User: What surface does this nanobody cover on its target, a bacterial XRE family transcriptional regulator?

Target: MMTTKISEIISKYRGDKSLRDFATDLSEKMPESISHQTIKNWEEGIKPQYYTILAIFITYDDWRGAFALEILRVLKPELYKPDPIKSA

Starting nanobody: QVQLQESGGGLVQAGGSLRLSCAASGSPISDYTATWYRQAPGKQREWVATMFRDGSPSYASSVEGRFTLSRDNAKNTVYLQMNSLKPEDTAVYYCNLQTLFGDYWGQGTQVTVSS

Predicted complex (target, then binder):
């Protein structure tokens, strides 16, 4: 039922990478580093700061941007309109 | 307001190829993460492949090595080249553009792979 949606999103984008490698990838072009402990805290239910996730979304045009967008939808669900296409 | 039109589906024998197109109007397709999903009757929608805004692709393991994404910005179109098709690839294929406030979806194009 309620596993954290954030942990599911992290698992999807991290795949087989360690938390440290995933954090390194996210930090590459960021003005401040994102530690692997921060990623672990997010997985364990500590809410990411909105501006941190927004900064990732703005910084990257690759999978890191898509990762951030999915997290933003969890942080601000009231802004996301439901998918109009449902399973048949 | 973005409109999406999928095309290129059809009936093909196993081992064959098809190229699907997702043509956008109203906004540059390169501004969006573009994703192909598929749905067979009675099954949940399955992720197939994603093209990120920078043009880099990602594929589901079930299609990696057989399917290839590309994008033509002048035609405002994302393509899915599907090779070595299997009966298990039979589905309606949908193009999706992700936005912060909701997604744009096409109407779908049927792909049928006979054995």

Expert: It covers a largely hydrophobic helical patch around target Phe57, Ala66 and Leu69, bordered by Arg73, an acidic loop carrying Asp61 and Asp62, and the C-terminal tail. Numbering is sequential along each chain and follows no antibody scheme. The structures and binding effects here may be plausible, but all are computed and none is measured.

User: In the first trial, does T33I favour binding or disfavour it?

Expert: It is predicted to favour it. In the binder's CDR1, Thr33 only grazes target Ala66, whereas isoleucine packs against it. A larger, nonpolar side chain probably suits that alanine's methyl group better. This becomes the working design.

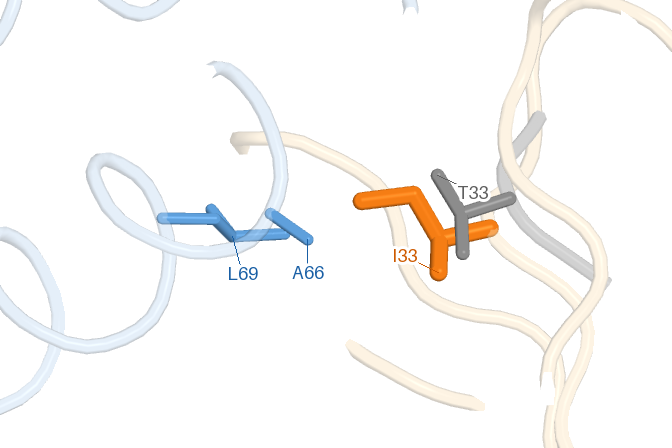
T33I beside target Ala66 and Leu69, with the old side chain gray, the new one orange and target residues blue. Dashes in these pictures mark polar contacts in a single prediction; the text goes by what most predictions agree on, which may be fewer bonds.

User: Does the nanobody bind better with D54V+L100M+F101W?

Expert: No, far worse in the prediction. In the working design, CDR2's Asp54 forms a backbone hydrogen bond with target Asp61. In CDR3, Leu100 packs against target Leu54 and Phe57, and Phe101 brushes target Leu79 and Tyr80. The variant cannot be placed reliably, so no single mutation can be blamed.

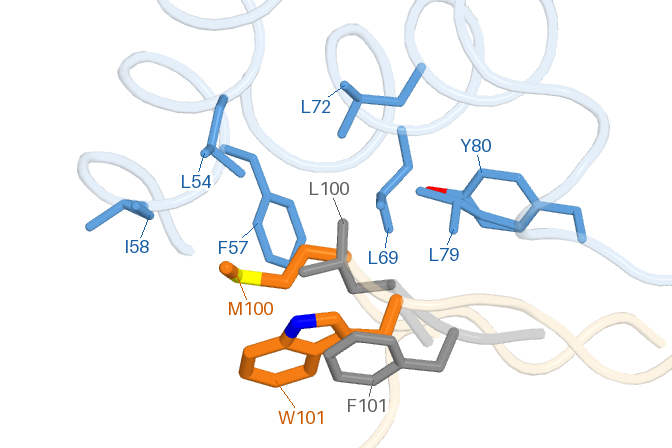
L100M+F101W among target residues including Leu54, Phe57, Leu79 and Tyr80.

User: Does I33V+T99V+G102I give better affinity than the working design has?

Expert: No, much poorer predicted affinity. Binder Val33 loses isoleucine's packing on target Ala66. In CDR3, Val99 keeps only a faint contact with target Leu69, and Ile102 makes no stable contact where glycine skimmed the surface. Binder Phe101 gains packing on target Lys76 and Tyr80, apparently too little to compensate.

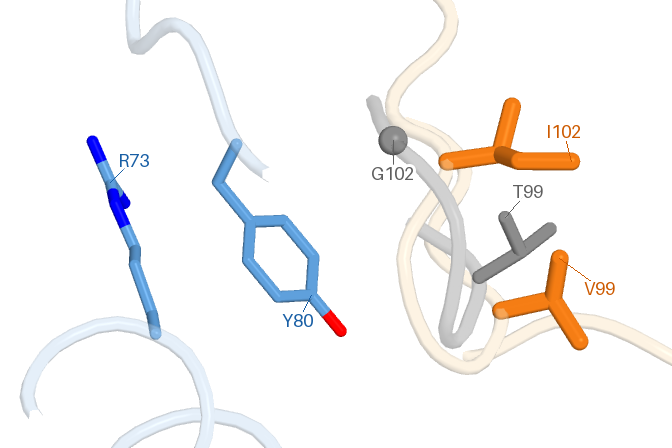
G102I+T99V near target Arg73 and Tyr80.

User: What is the verdict on D54N?

Expert: Neutral, as modelled. Binder Asn54 keeps the backbone bond to target Asp61 and the packing on Asp61 and Asp62. It removes a negative charge beside target Asp62, but binder Arg53 loses its salt bridge to target Asp61, so the effects may cancel. The working design stays unchanged.

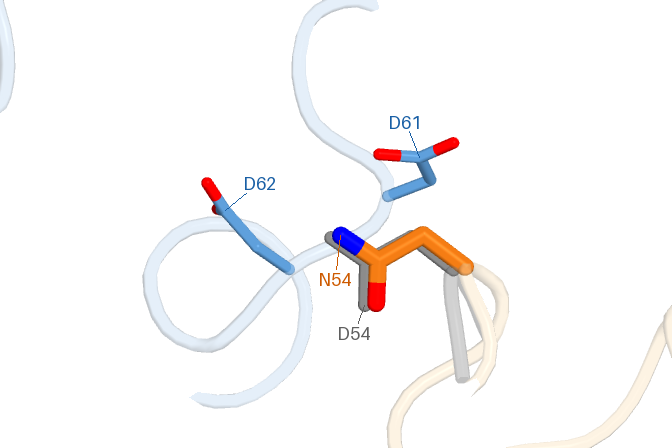
D54N beside target Asp61 and Asp62.

User: Is F101D an upgrade for binding?

Expert: Yes, a predicted upgrade, and it is kept. Binder Phe101 only brushes target Leu79 and Tyr80, and aspartate brushes Leu79 alone. These contacts don't explain the gain.

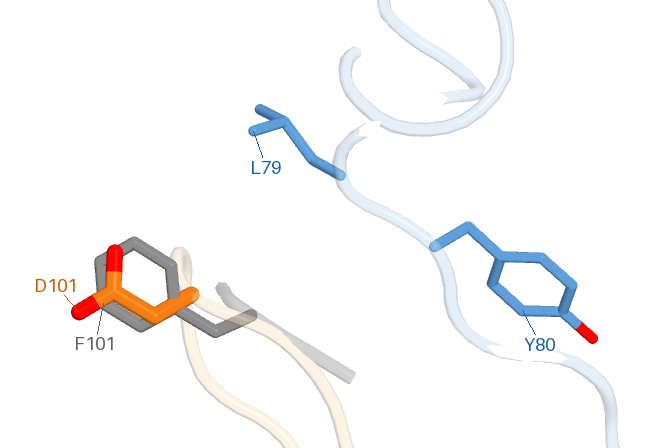
F101D near target Leu79 and Tyr80.

User: Does D54N+Q98G+T99S favour binding or disfavour it?

Expert: It favours modelled binding, and all three carry forward. Binder residue 99 shifts its backbone hydrogen bond from target Arg73 to Tyr80, while residue 98 stays in marginal contact. Binder Asn96 now bonds to target Arg73, and framework Arg45 packs against target Asp83. Binder Asn54 again removes the like charge, and Arg53 again loses its salt bridge. Since D54N alone was neutral earlier, the smaller CDR3 side chains may be helping that loop settle.

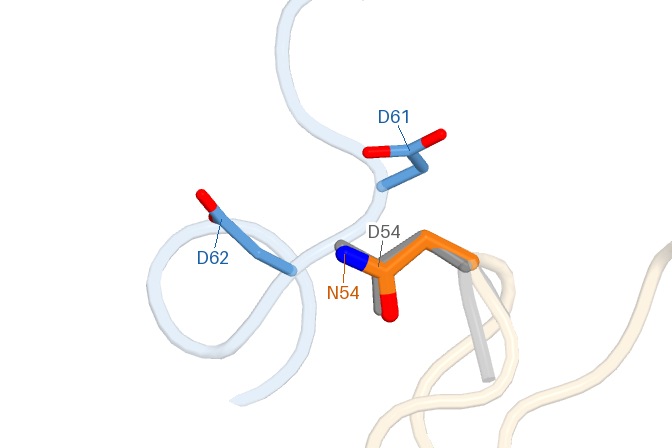
D54N with target Asp61 and Asp62.

User: Does it bind better with D103N?

Expert: No, it is expected to bind worse. In CDR3, Asp103 forms a salt bridge with target Arg73, which asparagine reduces to a hydrogen bond while still packing on target Tyr80. Binder Ser99 also loses its bond to that tyrosine, and framework Arg45 and Trp105 stop packing on target Asp83. The charge pair seems to steady this version of the loop, and Asp103 stays.

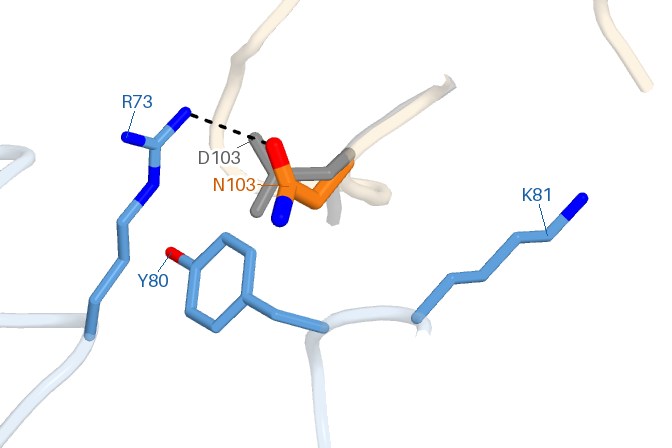
D103N near target Arg73, Tyr80 and Lys81.

User: Does F52Y+R53L+N54L give better affinity?

Expert: No, far poorer computed affinity. Binder Arg53 hydrogen-bonds to the backbone of target Phe57 and Tyr60, which a leucine side chain cannot do. Binder residue 52 also leaves target Ala66, residue 54 leaves target Asp62, and binder Ile33 slides from target Ala66 and Leu69 to Phe57 and Gly65. Losing arginine is a plausible cause, though this trial doesn't isolate it.

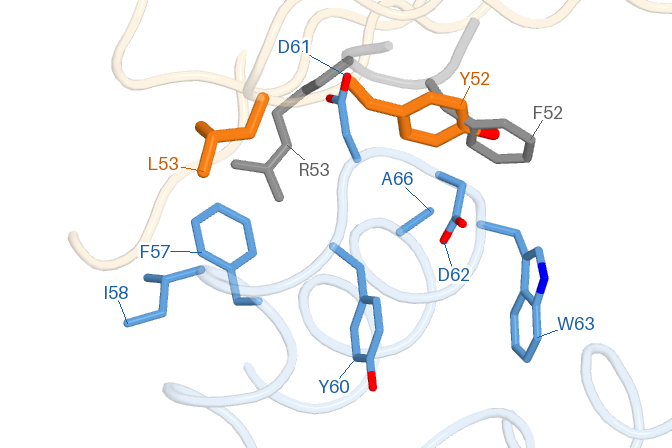
F52Y+R53L among target residues including Phe57, Tyr60, Asp61 and Trp63.

User: And the verdict on F52Y alone?

Expert: Neutral in the prediction, so it is not adopted here. Either ring lies against target Asp62, Trp63 and Ala66, and the hydroxyl adds no evident bond. That points toward the leucines in the previous trial's loss.

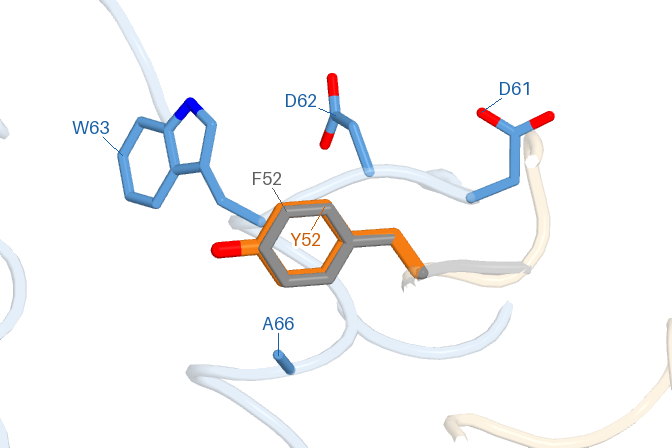
F52Y beside target Asp61, Asp62, Trp63 and Ala66.

User: Is D101F an upgrade over the working design?

Expert: No, it is modelled as a sideways move, and binder Asp101 stays. Phenylalanine adds a glancing contact with target Tyr80 to the one with Leu79. Aspartate's earlier advantage may therefore depend on the surrounding sequence.

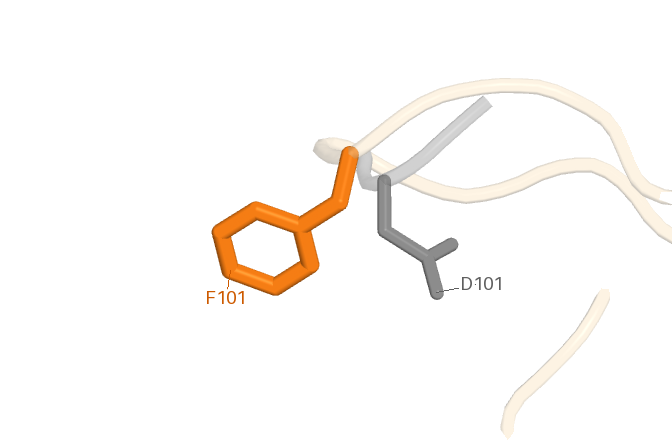
D101F, with no target residue close enough to be drawn.

User: Does N54G favour binding or disfavour it?

Expert: Neither, the prediction suggests. Glycine gives up packing on target Asp61 and Asp62 but keeps the backbone bond to Asp61, so the main chain probably matters most here. Binder Asn54 remains.

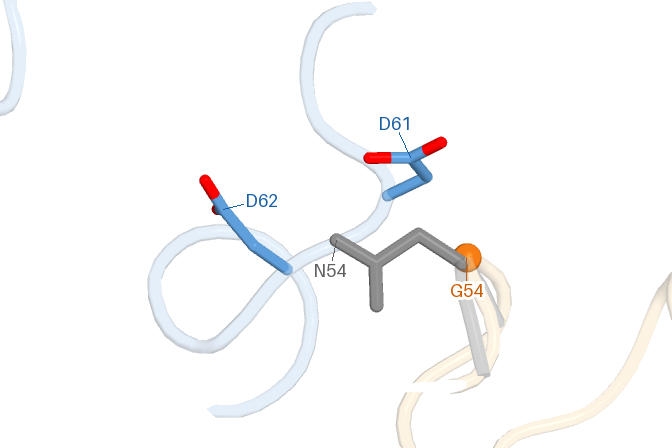
N54G beside target Asp61 and Asp62.

User: Does it bind better with F52Y+L100P+D103N?

Expert: Yes, better as computed, and this becomes the working design. Binder Pro100 keeps leucine's contacts with target Leu54, Phe57 and Tyr80 and adds Leu72, while binder Tyr52 packs as phenylalanine did. Binder Asn103 gives up the salt bridge to target Arg73 but bonds to the backbone of target Lys81. Framework Trp105 and Arg45 also gain bonds to the tail's backbone. Alone, F52Y was neutral and D103N harmful, so proline may shape CDR3 in a way that suits asparagine, though it is never tried by itself.

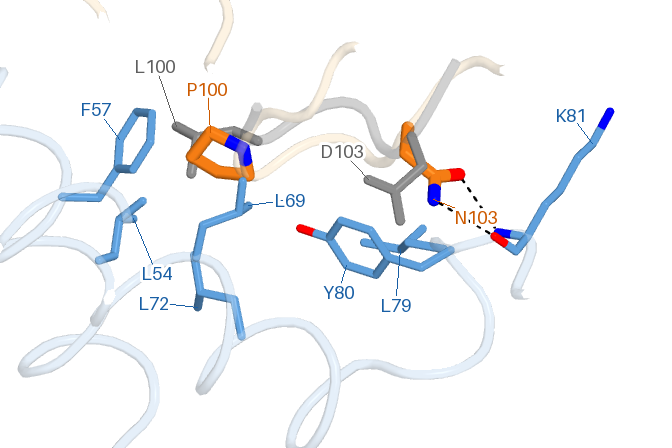
L100P+D103N among target residues including Leu54, Phe57, Leu72, Tyr80 and Lys81.

User: Does Y52L+R53Y+N54H give better affinity than the working design has?

Expert: No, predicted affinity is much poorer. These mutations replace both the binder ring lying on target Trp63 and the arginine that bonds to the target's backbone. No trustworthy placement emerges, so the new contacts are unknown.

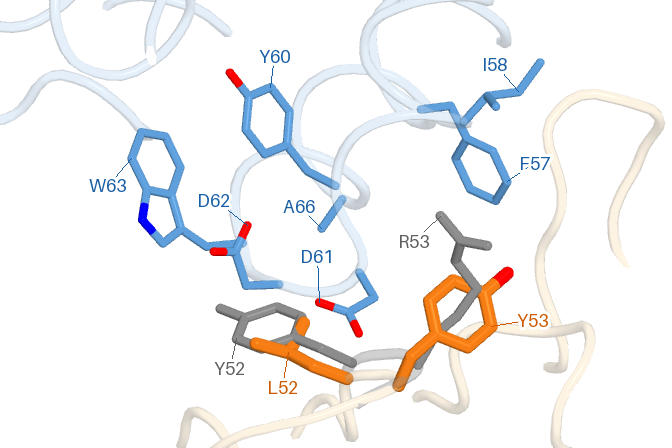
R53Y+Y52L laid onto the earlier design's pose, near target Phe57, Tyr60, Asp61 and Trp63.

User: What is the verdict on G102A?

Expert: Detrimental, by prediction. Binder Gly102 skims target Leu79 and Tyr80, and alanine just as lightly meets target Arg73 and Tyr80. Framework Arg45 gains packing on target Ile85 but loses its bond to Pro82 and salt bridge to Asp83 in the same tail. Perhaps CDR3 needs glycine's backbone freedom or small size.

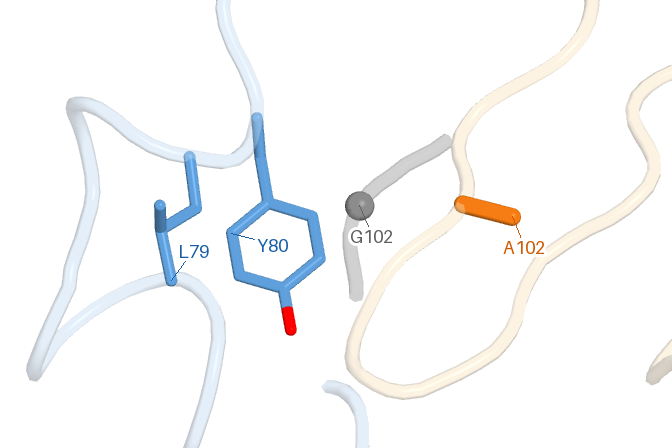
G102A near target Leu79 and Tyr80.

User: Is Y52S+R53K+G102S an upgrade?

Expert: No, a large predicted downgrade. The binder loses its ring against target Trp63, its CDR3 glycine, and the arginine bonding to target Phe57 and Tyr60. Lysine keeps the charge but lacks arginine's spread of hydrogen-bond donors. With no dependable model of this complex, the cause remains uncertain.

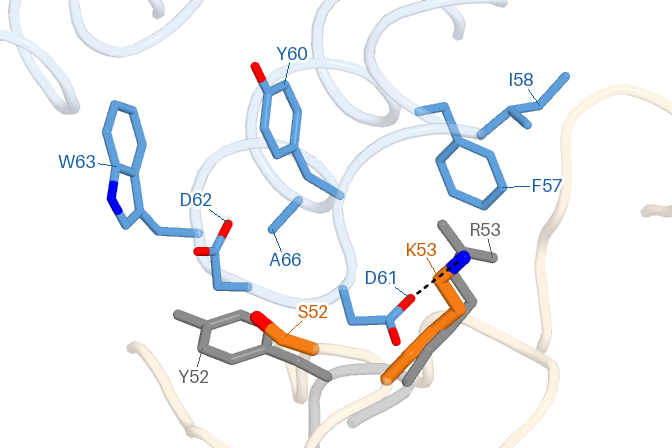
R53K+Y52S near target Phe57, Tyr60, Asp61 and Trp63.

User: Does N54D+P100L+D101L favour binding or disfavour it?

Expert: It strongly disfavours modelled binding. Binder Leu100 still packs on target Leu54 and Phe57 but lacks proline's contact with target Leu72 and backbone bond to Tyr80. Binder residue 101 stays peripheral, and residue 54 keeps its contacts. Binder Arg53 regains its salt bridge to target Asp61 without rescuing the variant. Losing proline may contribute, but it is not isolated.

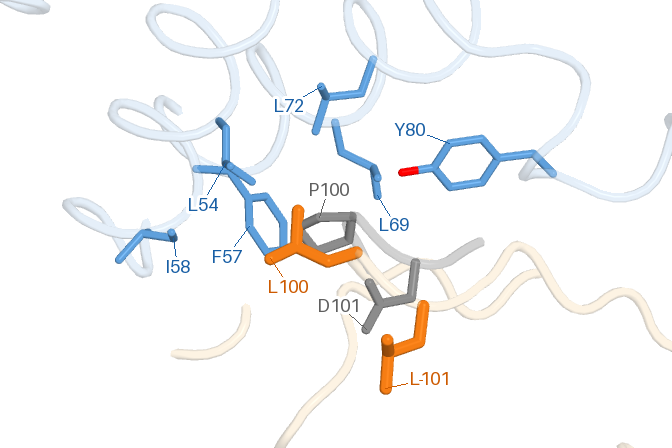
P100L+D101L near target Leu54, Phe57, Leu72 and Tyr80.

User: Does it bind better with G102E?

Expert: No, worse as computed. Glutamate merely grazes target Tyr80 and drops glycine's light contact with Leu79. Binder Ser99 and Arg45 lose their hydrogen bonds to target Tyr80 and Pro82 respectively. As with alanine, a side chain here seems to shift the binder's hold on the tail.

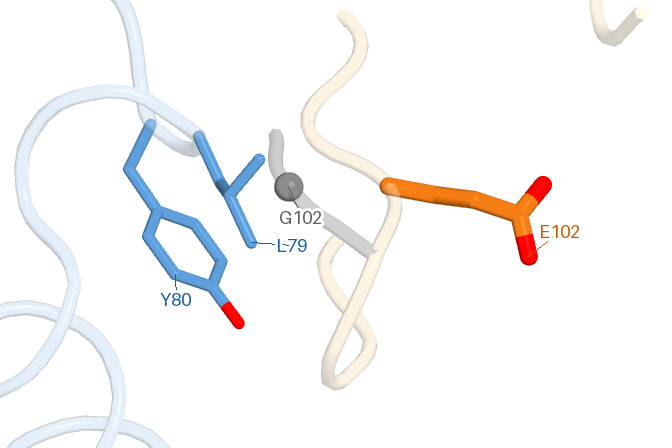
G102E near target Leu79 and Tyr80.

User: Does Y52R+N54L+P100Y give better affinity?

Expert: No, far poorer affinity is predicted. The mutations alter CDR2's contacts along the target's acidic loop and put a bulky ring where proline fits against target Leu54, Phe57 and Leu72. The variant's position is too uncertain to show which change matters.

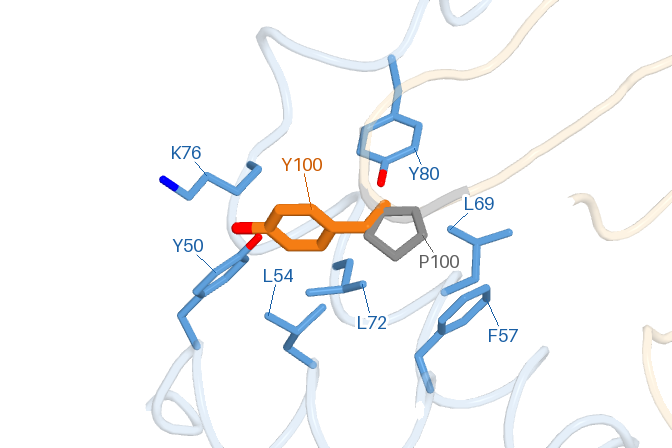
P100Y laid onto the earlier design's pose, near target Leu54, Phe57, Leu72 and Tyr80.

User: Which design is best overall?

Expert: The one carrying T33I+F52Y+D54N+Q98G+T99S+L100P+F101D+D103N. It is predicted to bind far better than the starting nanobody, with a confidently modelled interface.

Final nanobody: QVQLQESGGGLVQAGGSLRLSCAASGSPISDYIATWYRQAPGKQREWVATMYRNGSPSYASSVEGRFTLSRDNAKNTVYLQMNSLKPEDTAVYYCNLGSPDGNYWGQGTQVTVSS

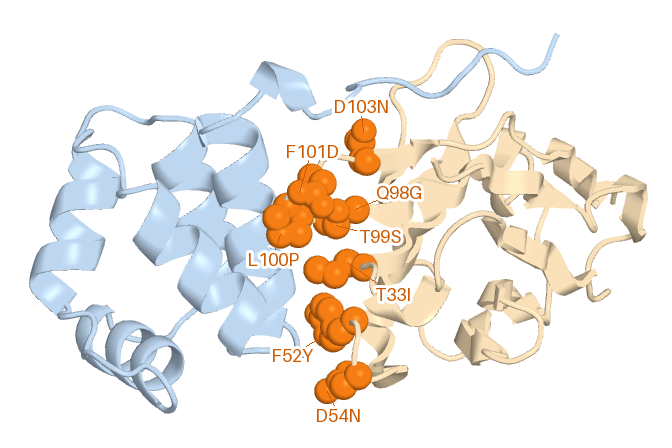
The whole final complex, with the target pale blue, the binder pale orange and side chains that differ from the start as orange spheres.

User: So what does this target want from a binder?

Expert: The predictions favour nonpolar packing on its helices: isoleucine at binder position 33 against target Phe57, Ala66 and Leu69, and proline at binder position 100 against target Leu54, Phe57 and Leu72. At the acidic loop, they favour phenylalanine or tyrosine at binder position 52 and arginine at 53 to bond with the target's backbone, although the ring and the arginine are only ever removed alongside other mutations. Binder position 54 supplies a backbone bond and accepts aspartate, asparagine or glycine.

In CDR3, they favour small residues at 98 and 99, tried together, and glycine at 102, while 101 makes little contact. Binder position 103 depends on context: aspartate does better alongside Leu100, but asparagine works alongside Pro100. Binder Asn96 bonds to target Arg73, and framework Arg45, Tyr94 and Trp105 hold the tail.

The predictions argue against adding a side chain at binder position 102, replacing several CDR2 contact residues at once, and combinations that remove Ile33 or Pro100.